# Side-chain changes in a minibinder against Moraxella phosphohistidine phosphatase

The target is a phosphohistidine phosphatase from Moraxella, possibly a single domain of the protein. The site is a surface made largely of loops, with helices alongside, and the binder is a helical miniprotein of 84 residues.

Target sequence: MKLIFIRHGQAAAYCADDAGRDLTEFGQAQANQTATHLTERYSLDMIIASPFNRADQTAKILQNTATDKGQNPTFITLDSITPDDDPVVGVADIERIITSHYGHEHDKVIAVVCHMPIVARMVAYLDADGLPPPMFDLAEYRVMTADIIAQGLARQSERFSPVQP

Starting binder: NEPSEEEQAYARRIVEQLREKVKRQYERAVARGESVETFEAEARKNGESVVEQKKPYVSEISLAKIRKDFEPILAEFLALFAAQ

Predicted structure:
Amino acid sequence: MKLIFIRHGQAAAYCADDAGRDLTEFGQAQANQTATHLTERYSLDMIIASPFNRADQTAKILQNTATDKGQNPTFITLDSITPDDDPVVGVADIERIITSHYGHEHDKVIAVVCHMPIVARMVAYLDADGLPPPMFDLAEYRVMTADIIAQGLARQSERFSPVQP
Amino acid sequence: NEPSEEEQAYARRIVEQLREKVKRQYERAVARGESVETFEAEARKNGESVVEQKKPYVSEISLAKIRKDFEPILAEFLALFAAQ
């Protein structure tokens, strides 16, 4: 399987309603560039997204881009992959969702749209080479390949970053 | 009851992934000049972490089998370490 971890695009300045911070116009352009690059290389089967506006909006742009290319990814909101959530719980929930839809034997391509720092911590948790949590640029994706979702059983194979502010 | 053939196949894939994980840990431990005791302790800890993560997906019979099949894998890499 492939797990594609994606940080949301640029969002509006911090406010008391953090979950309600929207993508900027620049963040939408970043998400479009990332979605175009990703869907040219992979046919998506599933998109899992944090419920925070900036992640949900990035994931919706990805879904629309995939749909325009004739892909039909299942879209799932997961509330345990918000910025400060436990990466171990986030990975366990991602595994549960994937296994419930596809079982244990599949070649599915799953995109996971969330935030720093949790996205980097999940990548590091899964990484087979013991690498530290990577810095994600805004709307960056990283591809991980795995047969089984568990600690240290995935390998990073590819990354892409759109234009940065 | 005995696990299904499907669950047994999945358990064998878990053991194969544990072997590859121990192999990568061995290669890093050798490159860093770690002690055999440090390598063994880390390999056992990381192996058990994977087993614990699979509790929702396989029976206790399969978990016991995975733990049992892990021992000769680790012994193989401990013997390689001793030959360094």
């Amino acid at each position: 399987m492939k797990l594609i971890f994606i940080r949301h695009g640029q969002a509006a300045a911090y406010c008391a309603d953090d979950a309600g911070r929207d993508l900027t116009e620049f963040g939408q352009a970043q998400a479009n560039q990332t979605a175009t690059h990703l869907t040219e290389r992979y046919s998506l089967d599933m998109i899992i997204a944090s419920p925070f506006n900036r992640a949900d909006q990035t994931a919706k742009i990805l879904q629309n881009t995939a749909t325009d290319k004739g892909q039909n990814p299942t879209f799932i909101t997961l509330d345990s992959i918000t910025p400060d959530d436990d990466p171990v719980v986030g990975v366990a929930d991602i595994e549960r969702i994937i296994t419930s839809h596809y079982g244990h034997e599949h070649d599915k391509v799953i995109a996971v749209v969330c935030h720093m720092p949790i996205v980097a911590r999940m990548v590091a948790y899964l990484d087979a080479d013991g690498l530290p949590p990577p810095m994600f640029d805004l709307a960056e994706y990283r591809v991980m390949t795995a047969d089984i979702i568990a600690q240290g059983l995935a390998r990073q194979s590819e990354r892409f970053s759109p234009v940065q502010p | 009851n005995e696990p299904s053939e499907e669950e047994q196949a999945y358990a064998r894939r878990i053991v194969e992934q544990l072997r590859e994980k121990v192999k990568r840990q061995y290669e890093r431990a050798v490159a860093r000049g770690e002690s055999v005791e440090t390598f063994e302790a880390e390999a056992r800890k990381n192996g058990e972490s994977v087993v614990e993560q699979k509790k929702p997906y396989v029976s206790e019979i399969s978990l016991a089998k995975i733990r049992k099949d892990f021992e000769p894998i680790l012994a193989e890499f401990l013997a390689l370490f001793a030959a360094q």

The structures and binding effects described here are all computed, and none is measured.

The target loop from D147 to L153 offers exposed backbone and the nonpolar side chains of I148, A150 and L153. Around it are the target's helical residues V91 to T99 and Y125, loops carrying H104, A128 and D129, and R155 on a strand. The binder meets this surface with helices 1 and 2. Each round alters the best design so far, called the parent, and is judged against it.

Round 1. Y10H with R13P: a large predicted impairment of binding. Both positions lie on helix 1, where the parent's Y10 rests against target H104 and I148, and R13 hydrogen-bonds to the backbone of target H104 and D147. Proline cannot make those bonds and tends to break a helix, while histidine offers a smaller, more polar ring. The variant has no reliable placement on the target, so these causes are inferred from what it removes.

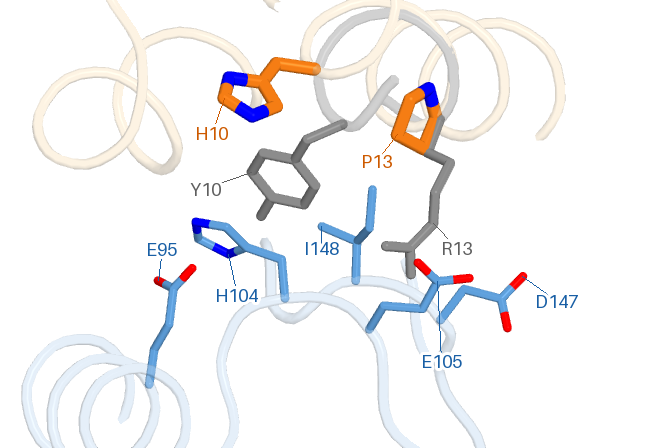
Y10H and R13P overlaid on the parent's pose, with old side chains in gray, new ones in orange, and target residues, including H104, D147 and I148, in blue. Dashes in these pictures mark polar contacts in a single prediction; the text counts only contacts that most of the models share.

Round 2. Given S49T and Y57F, the variant is expected to fall far short of the parent in binding. On helix 2, S49 hydrogen-bonds to target Q151, while Y57 lies against target E95, T99 and H104 and bonds to the backbone of R96. Phenylalanine keeps the ring but lacks the hydroxyl, which may be the important loss. Threonine is also less comfortable in a helix, and no dependable complex emerges to distinguish these explanations.

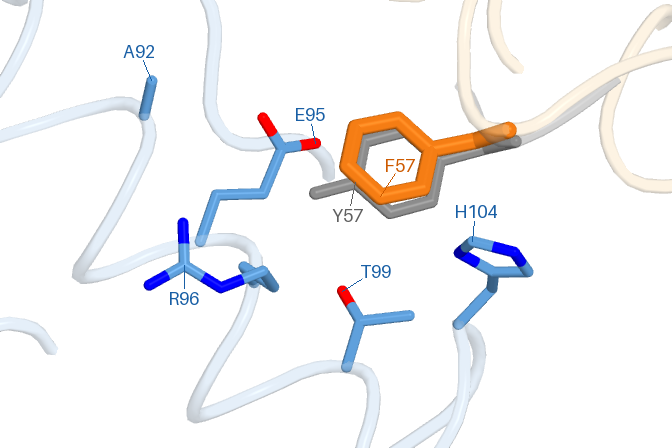
Y57F superposed on the parent's pose, beside target E95, R96, T99 and H104.

Round 3. For K54N with Y57R, the predicted outcome is a large loss of affinity. The parent's K54, also on helix 2, forms a salt bridge with target E95 and a hydrogen bond to the backbone of target I149. Asparagine is neutral and probably too short for this role. Arginine at 57 restores a positive charge nearby but gives up the aromatic ring, and the variant's binding mode is uncertain.

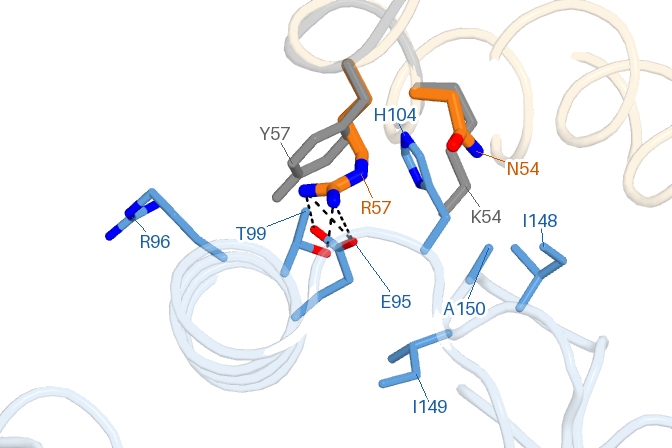
K54N and Y57R with target E95, R96, H104 and I149.

Round 4. Q17Y with K54E is predicted to weaken binding greatly. Q17, on helix 1, hydrogen-bonds to target D147 and touches I148 and L153, in a space that tyrosine may overfill. Glutamate at 54 would face target E95 with a like charge. Either could explain why the variant finds no convincing fit.

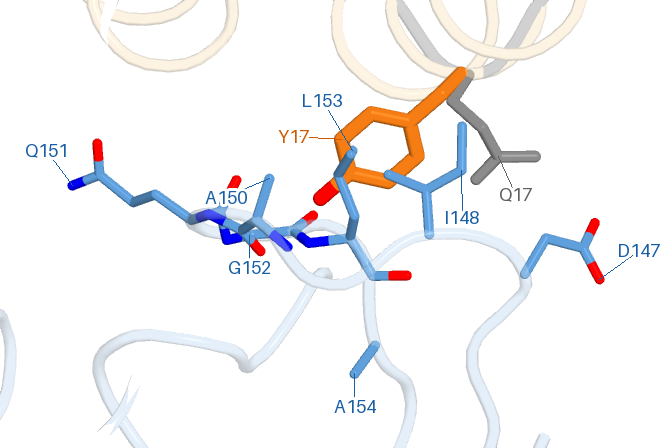
Q17Y laid onto the parent's pose, near target D147, I148 and L153.

Round 5. The I14K and Q53M variant is computed to bind far worse. In the parent, I14 on helix 1 makes a hydrophobic contact with target I148, an unpromising neighbour for a charged lysine. Q53 on helix 2 rests on target A150 and hydrogen-bonds to Y125 and the Q151 backbone, bonds that methionine would give up. The complex is too uncertain to show which change matters more.

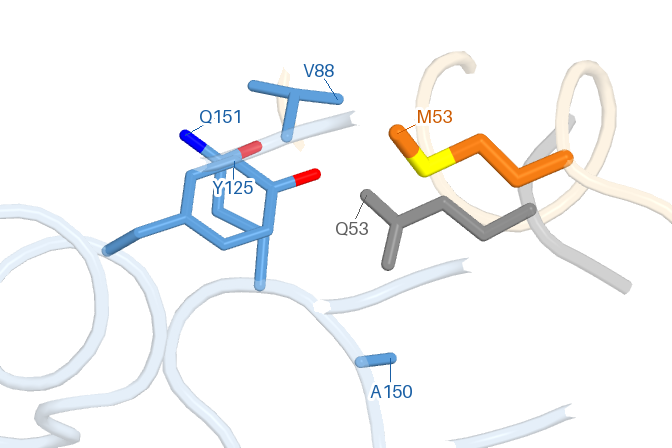
Q53M overlaid on the parent's pose, with target V88, Y125, A150 and Q151.

Round 6. E20Q with Y57D: a severe impairment of modelled binding. E20, on helix 1, has no persistent contact with the target, so suspicion falls mainly on position 57. Aspartate removes the ring and would bring negative charge close to target E95, although there is no trustworthy pose to confirm this.

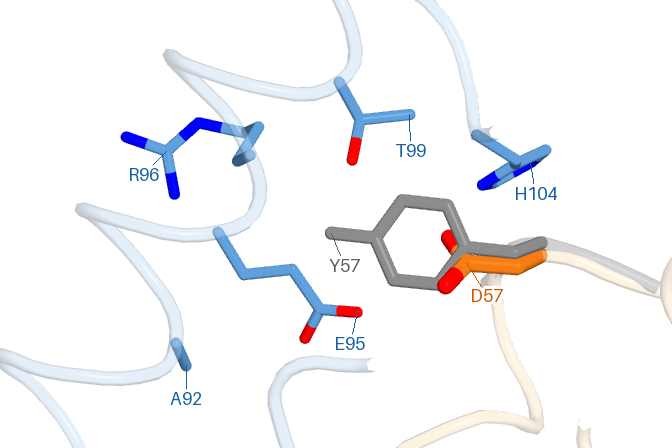
Y57D superposed on the parent's pose, among target E95, R96, T99 and H104.

Round 7. Given E20S and Q53D, binding is expected to fall well below the parent's. Position 20 again has no lasting contact to lose, though serine may weaken the helix. Aspartate at 53 is shorter than glutamine and cannot donate a hydrogen bond, so it is probably a poor partner for the backbone of target Q151. How this variant would sit is unresolved.

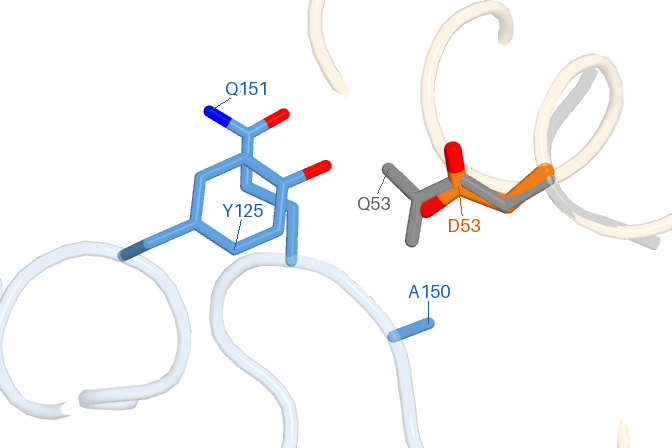
Q53D laid onto the parent's pose, beside target Y125, A150 and Q151.

Round 8. For Q17S with P72G, the predicted outcome is a gain of affinity. Serine still touches target I148 but gives up the bond to D147 and the contact with L153. Position 72, on helix 3, makes no steady contact before or after. Elsewhere, binder E6 and R13 gain contacts with target H104 and H106 respectively, and K21 moves its backbone hydrogen bond from target Q151 to A128. Binder R24 leaves target A128, and Y57 leaves target H104. These exchanges do not clearly explain the gain. A small residue at 17 may let helix 1 settle, or removing proline may steady helix 3. Both changes pass into the new parent.

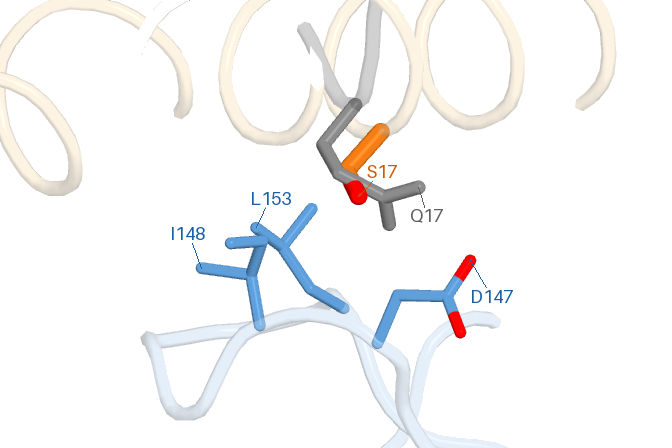
Q17S with target D147, I148 and L153.

Round 9. R28Q with K54M is predicted to weaken binding sharply. R28, on helix 1, bonds to the backbone of target A128 and forms a salt bridge with D129, whereas glutamine only bonds to the D129 backbone. M54 leans on target I148 in place of lysine's links to E95 and I149. Binder Y57 also shifts its hydrogen bond from target R96 to E95. Losing charge pairing with these acidic residues is a plausible cause.

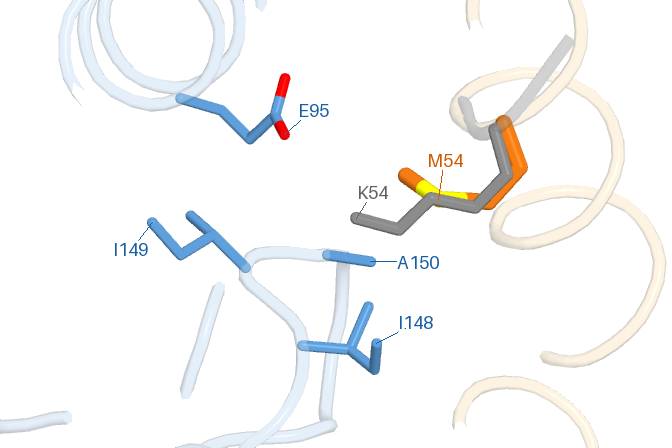
K54M beside target E95, I148, I149 and A150.

Round 10. The Y10W and Q53I variant is computed to bind much worse. Tryptophan may be too bulky for the place Y10 occupies against target H104 and I148. Isoleucine at 53 forfeits the hydrogen bonds to target Y125 and Q151, and its short, branched shape may supply little in return. No credible bound arrangement is available to check either idea.

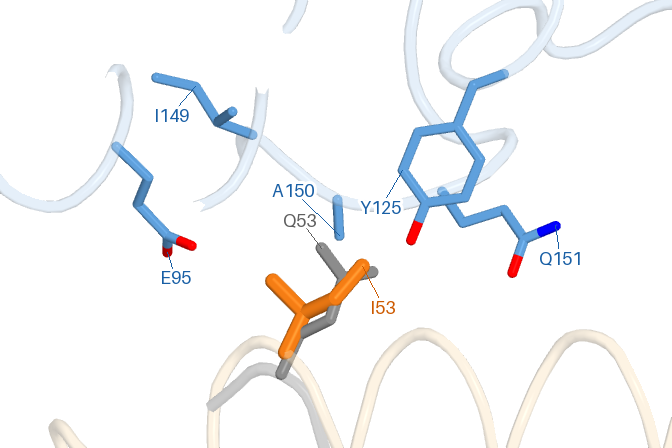
Q53I overlaid on the parent's pose, near target Y125, A150 and Q151.

Round 11. R24A with K54F: a large expected impairment of binding. R24, on helix 1, forms a salt bridge with target D129 but also lies against the like-charged R155, so alanine removes both an attraction and a likely repulsion. Phenylalanine at 54 can neither pair with target E95 nor bond to the I149 backbone. That may be the heavier cost, though the variant cannot be placed with confidence.

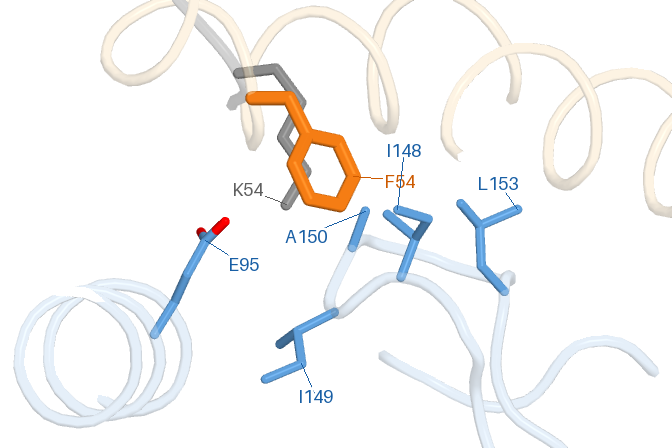
K54F superposed on the parent's pose, with target E95, I148 and I149.

Round 12. Given K54F and Y57N, the variant is expected to bind far less well than the parent. Lysine's polar links are again removed, now along with the ring that covers target E95 and T99. An aromatic group one turn earlier on the helix appears to be no substitute, and the docking is poorly defined.

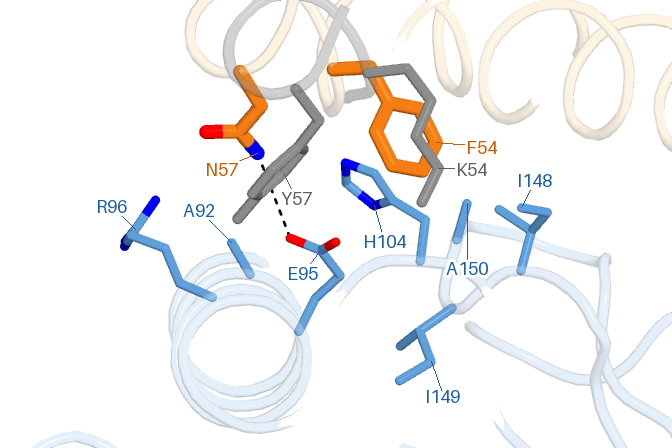
K54F and Y57N among target E95, R96, H104 and I149.

Round 13. For R24I with Q53F, the predicted outcome is a gain of affinity. F53 exchanges glutamine's hydrogen bonds for broad packing against target V91, A92, E95, I149 and A150. A flat ring may fill this largely nonpolar patch in a way that methionine and isoleucine do not, although their partner changes could have masked a benefit. I24 keeps contact with target R155 without the charge conflict, at the price of the D129 salt bridge. Binder R28 also loses its bridge to target D129 and moves its backbone bond from A128 to D129. Either change could account for the improvement, and both are carried forward.

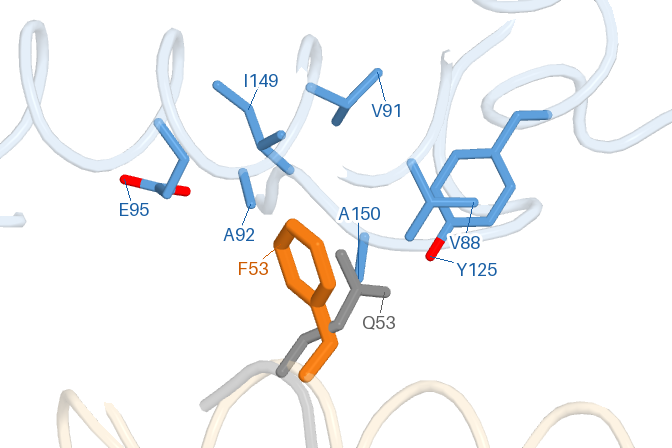
Q53F with target V91, A92, E95, Y125, I149 and A150.

Round 14. R13P with I14M is predicted to weaken binding severely. In this parent, R13 forms a salt bridge with target D147 in addition to its backbone bonds, and both R13 and I14 touch target I148. As in round 1, the variant has no settled pose. The shared proline is the likelier culprit, since it would remove those polar links and could distort helix 1.

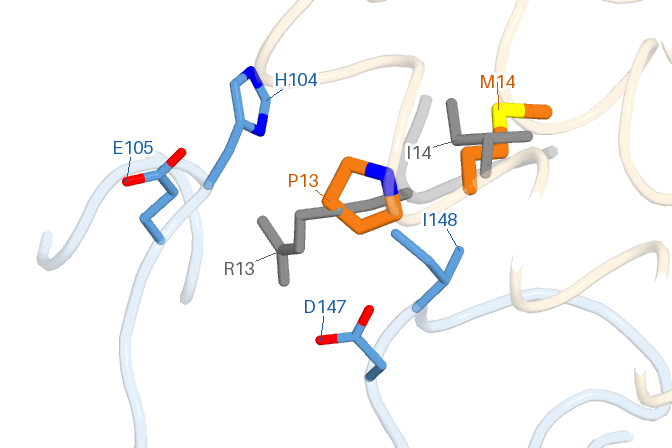
R13P and I14M laid onto the parent's pose, beside target H104, E105, D147 and I148.

Round 15. The V50I and Y57L variant is computed to bind far worse. On helix 2, I50 keeps valine's contacts with target A150 and L153. L57, however, reaches only target E95, losing T99, H104 and the bond to R96, and binder I14 comes away from target I148. New polar links, including binder Y10 to target E95 and binder R13 to target E105, apparently fail to compensate. The contacts point chiefly to the missing tyrosine.

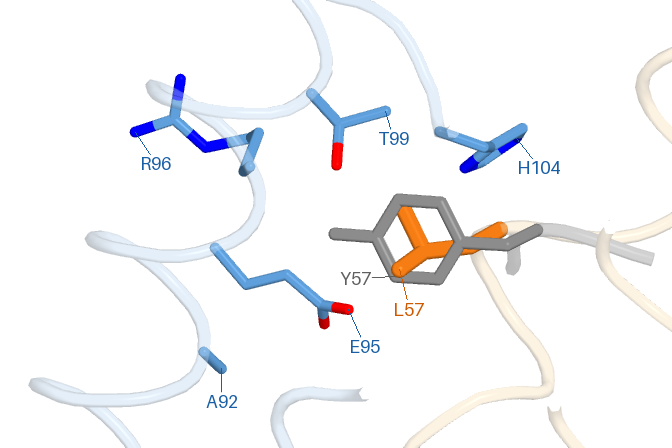
Y57L with target E95, R96, T99 and H104.

Round 16. R13Q with Y57A: a large predicted impairment of binding. Q13 still touches target I148 and bonds to the D147 backbone, but loses the salt bridge and the bond to H104. A57 makes no sustained contact, and binder N46 loses its bond to the backbone of target Q151. Both changes withdraw contacts from around target H104, and both may contribute.

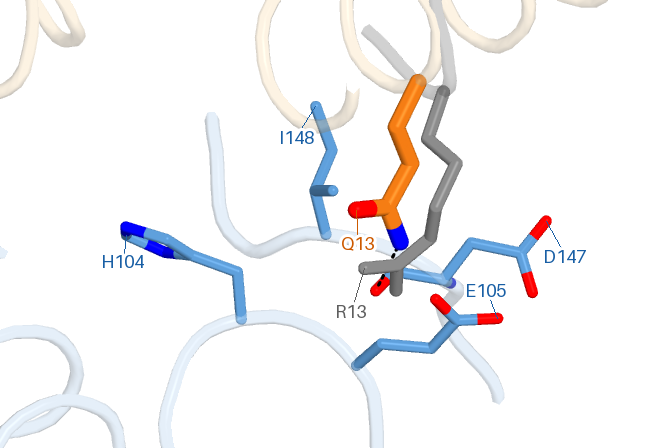
R13Q beside target H104, E105, D147 and I148.

The best design is the one from round 13, carrying Q17S, R24I, Q53F and P72G. It is predicted to bind far better than the starting binder, with a confidently modelled interface.

Final binder: NEPSEEEQAYARRIVESLREKVKIQYERAVARGESVETFEAEARKNGESVVEFKKPYVSEISLAKIRKDFEGILAEFLALFAAQ

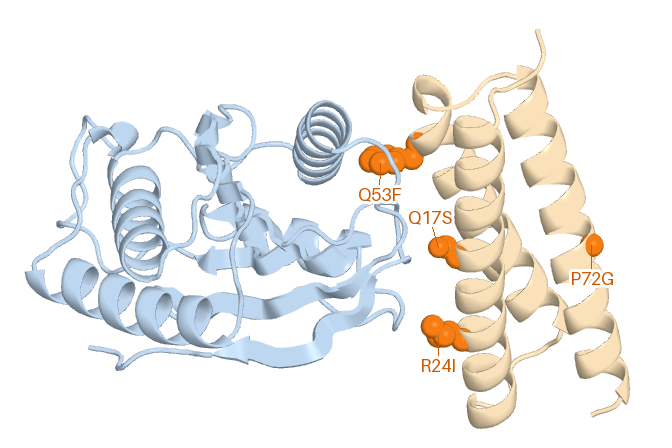
The final complex, with the target in pale blue, the binder in pale orange, and the side chains changed by Q17S, R24I, Q53F and P72G as orange spheres.

The predictions favor a binder that covers the target's D147 to L153 loop with nonpolar side chains and secures it with long polar ones. On helix 1, this means Y10 and I14 against target I148, and arginine at 13 reaching target D147 and the H104 backbone. On helix 2, it means V50 against target A150 and L153, an aromatic ring at 53 near target V91 and A92, lysine at 54 for target E95 and the I149 backbone, and tyrosine at 57 supplying both ring and hydroxyl. A small residue at 17, an uncharged one at 24 and glycine in place of proline at 72 accompany the predicted gains.

The predictions disfavor proline at 13, acidic residues at 53, 54 or 57, and every replacement tried for K54 or Y57. Because all changes come in pairs, each preference is an inference, best supported at 54 and 57, where predicted losses recur with different partners.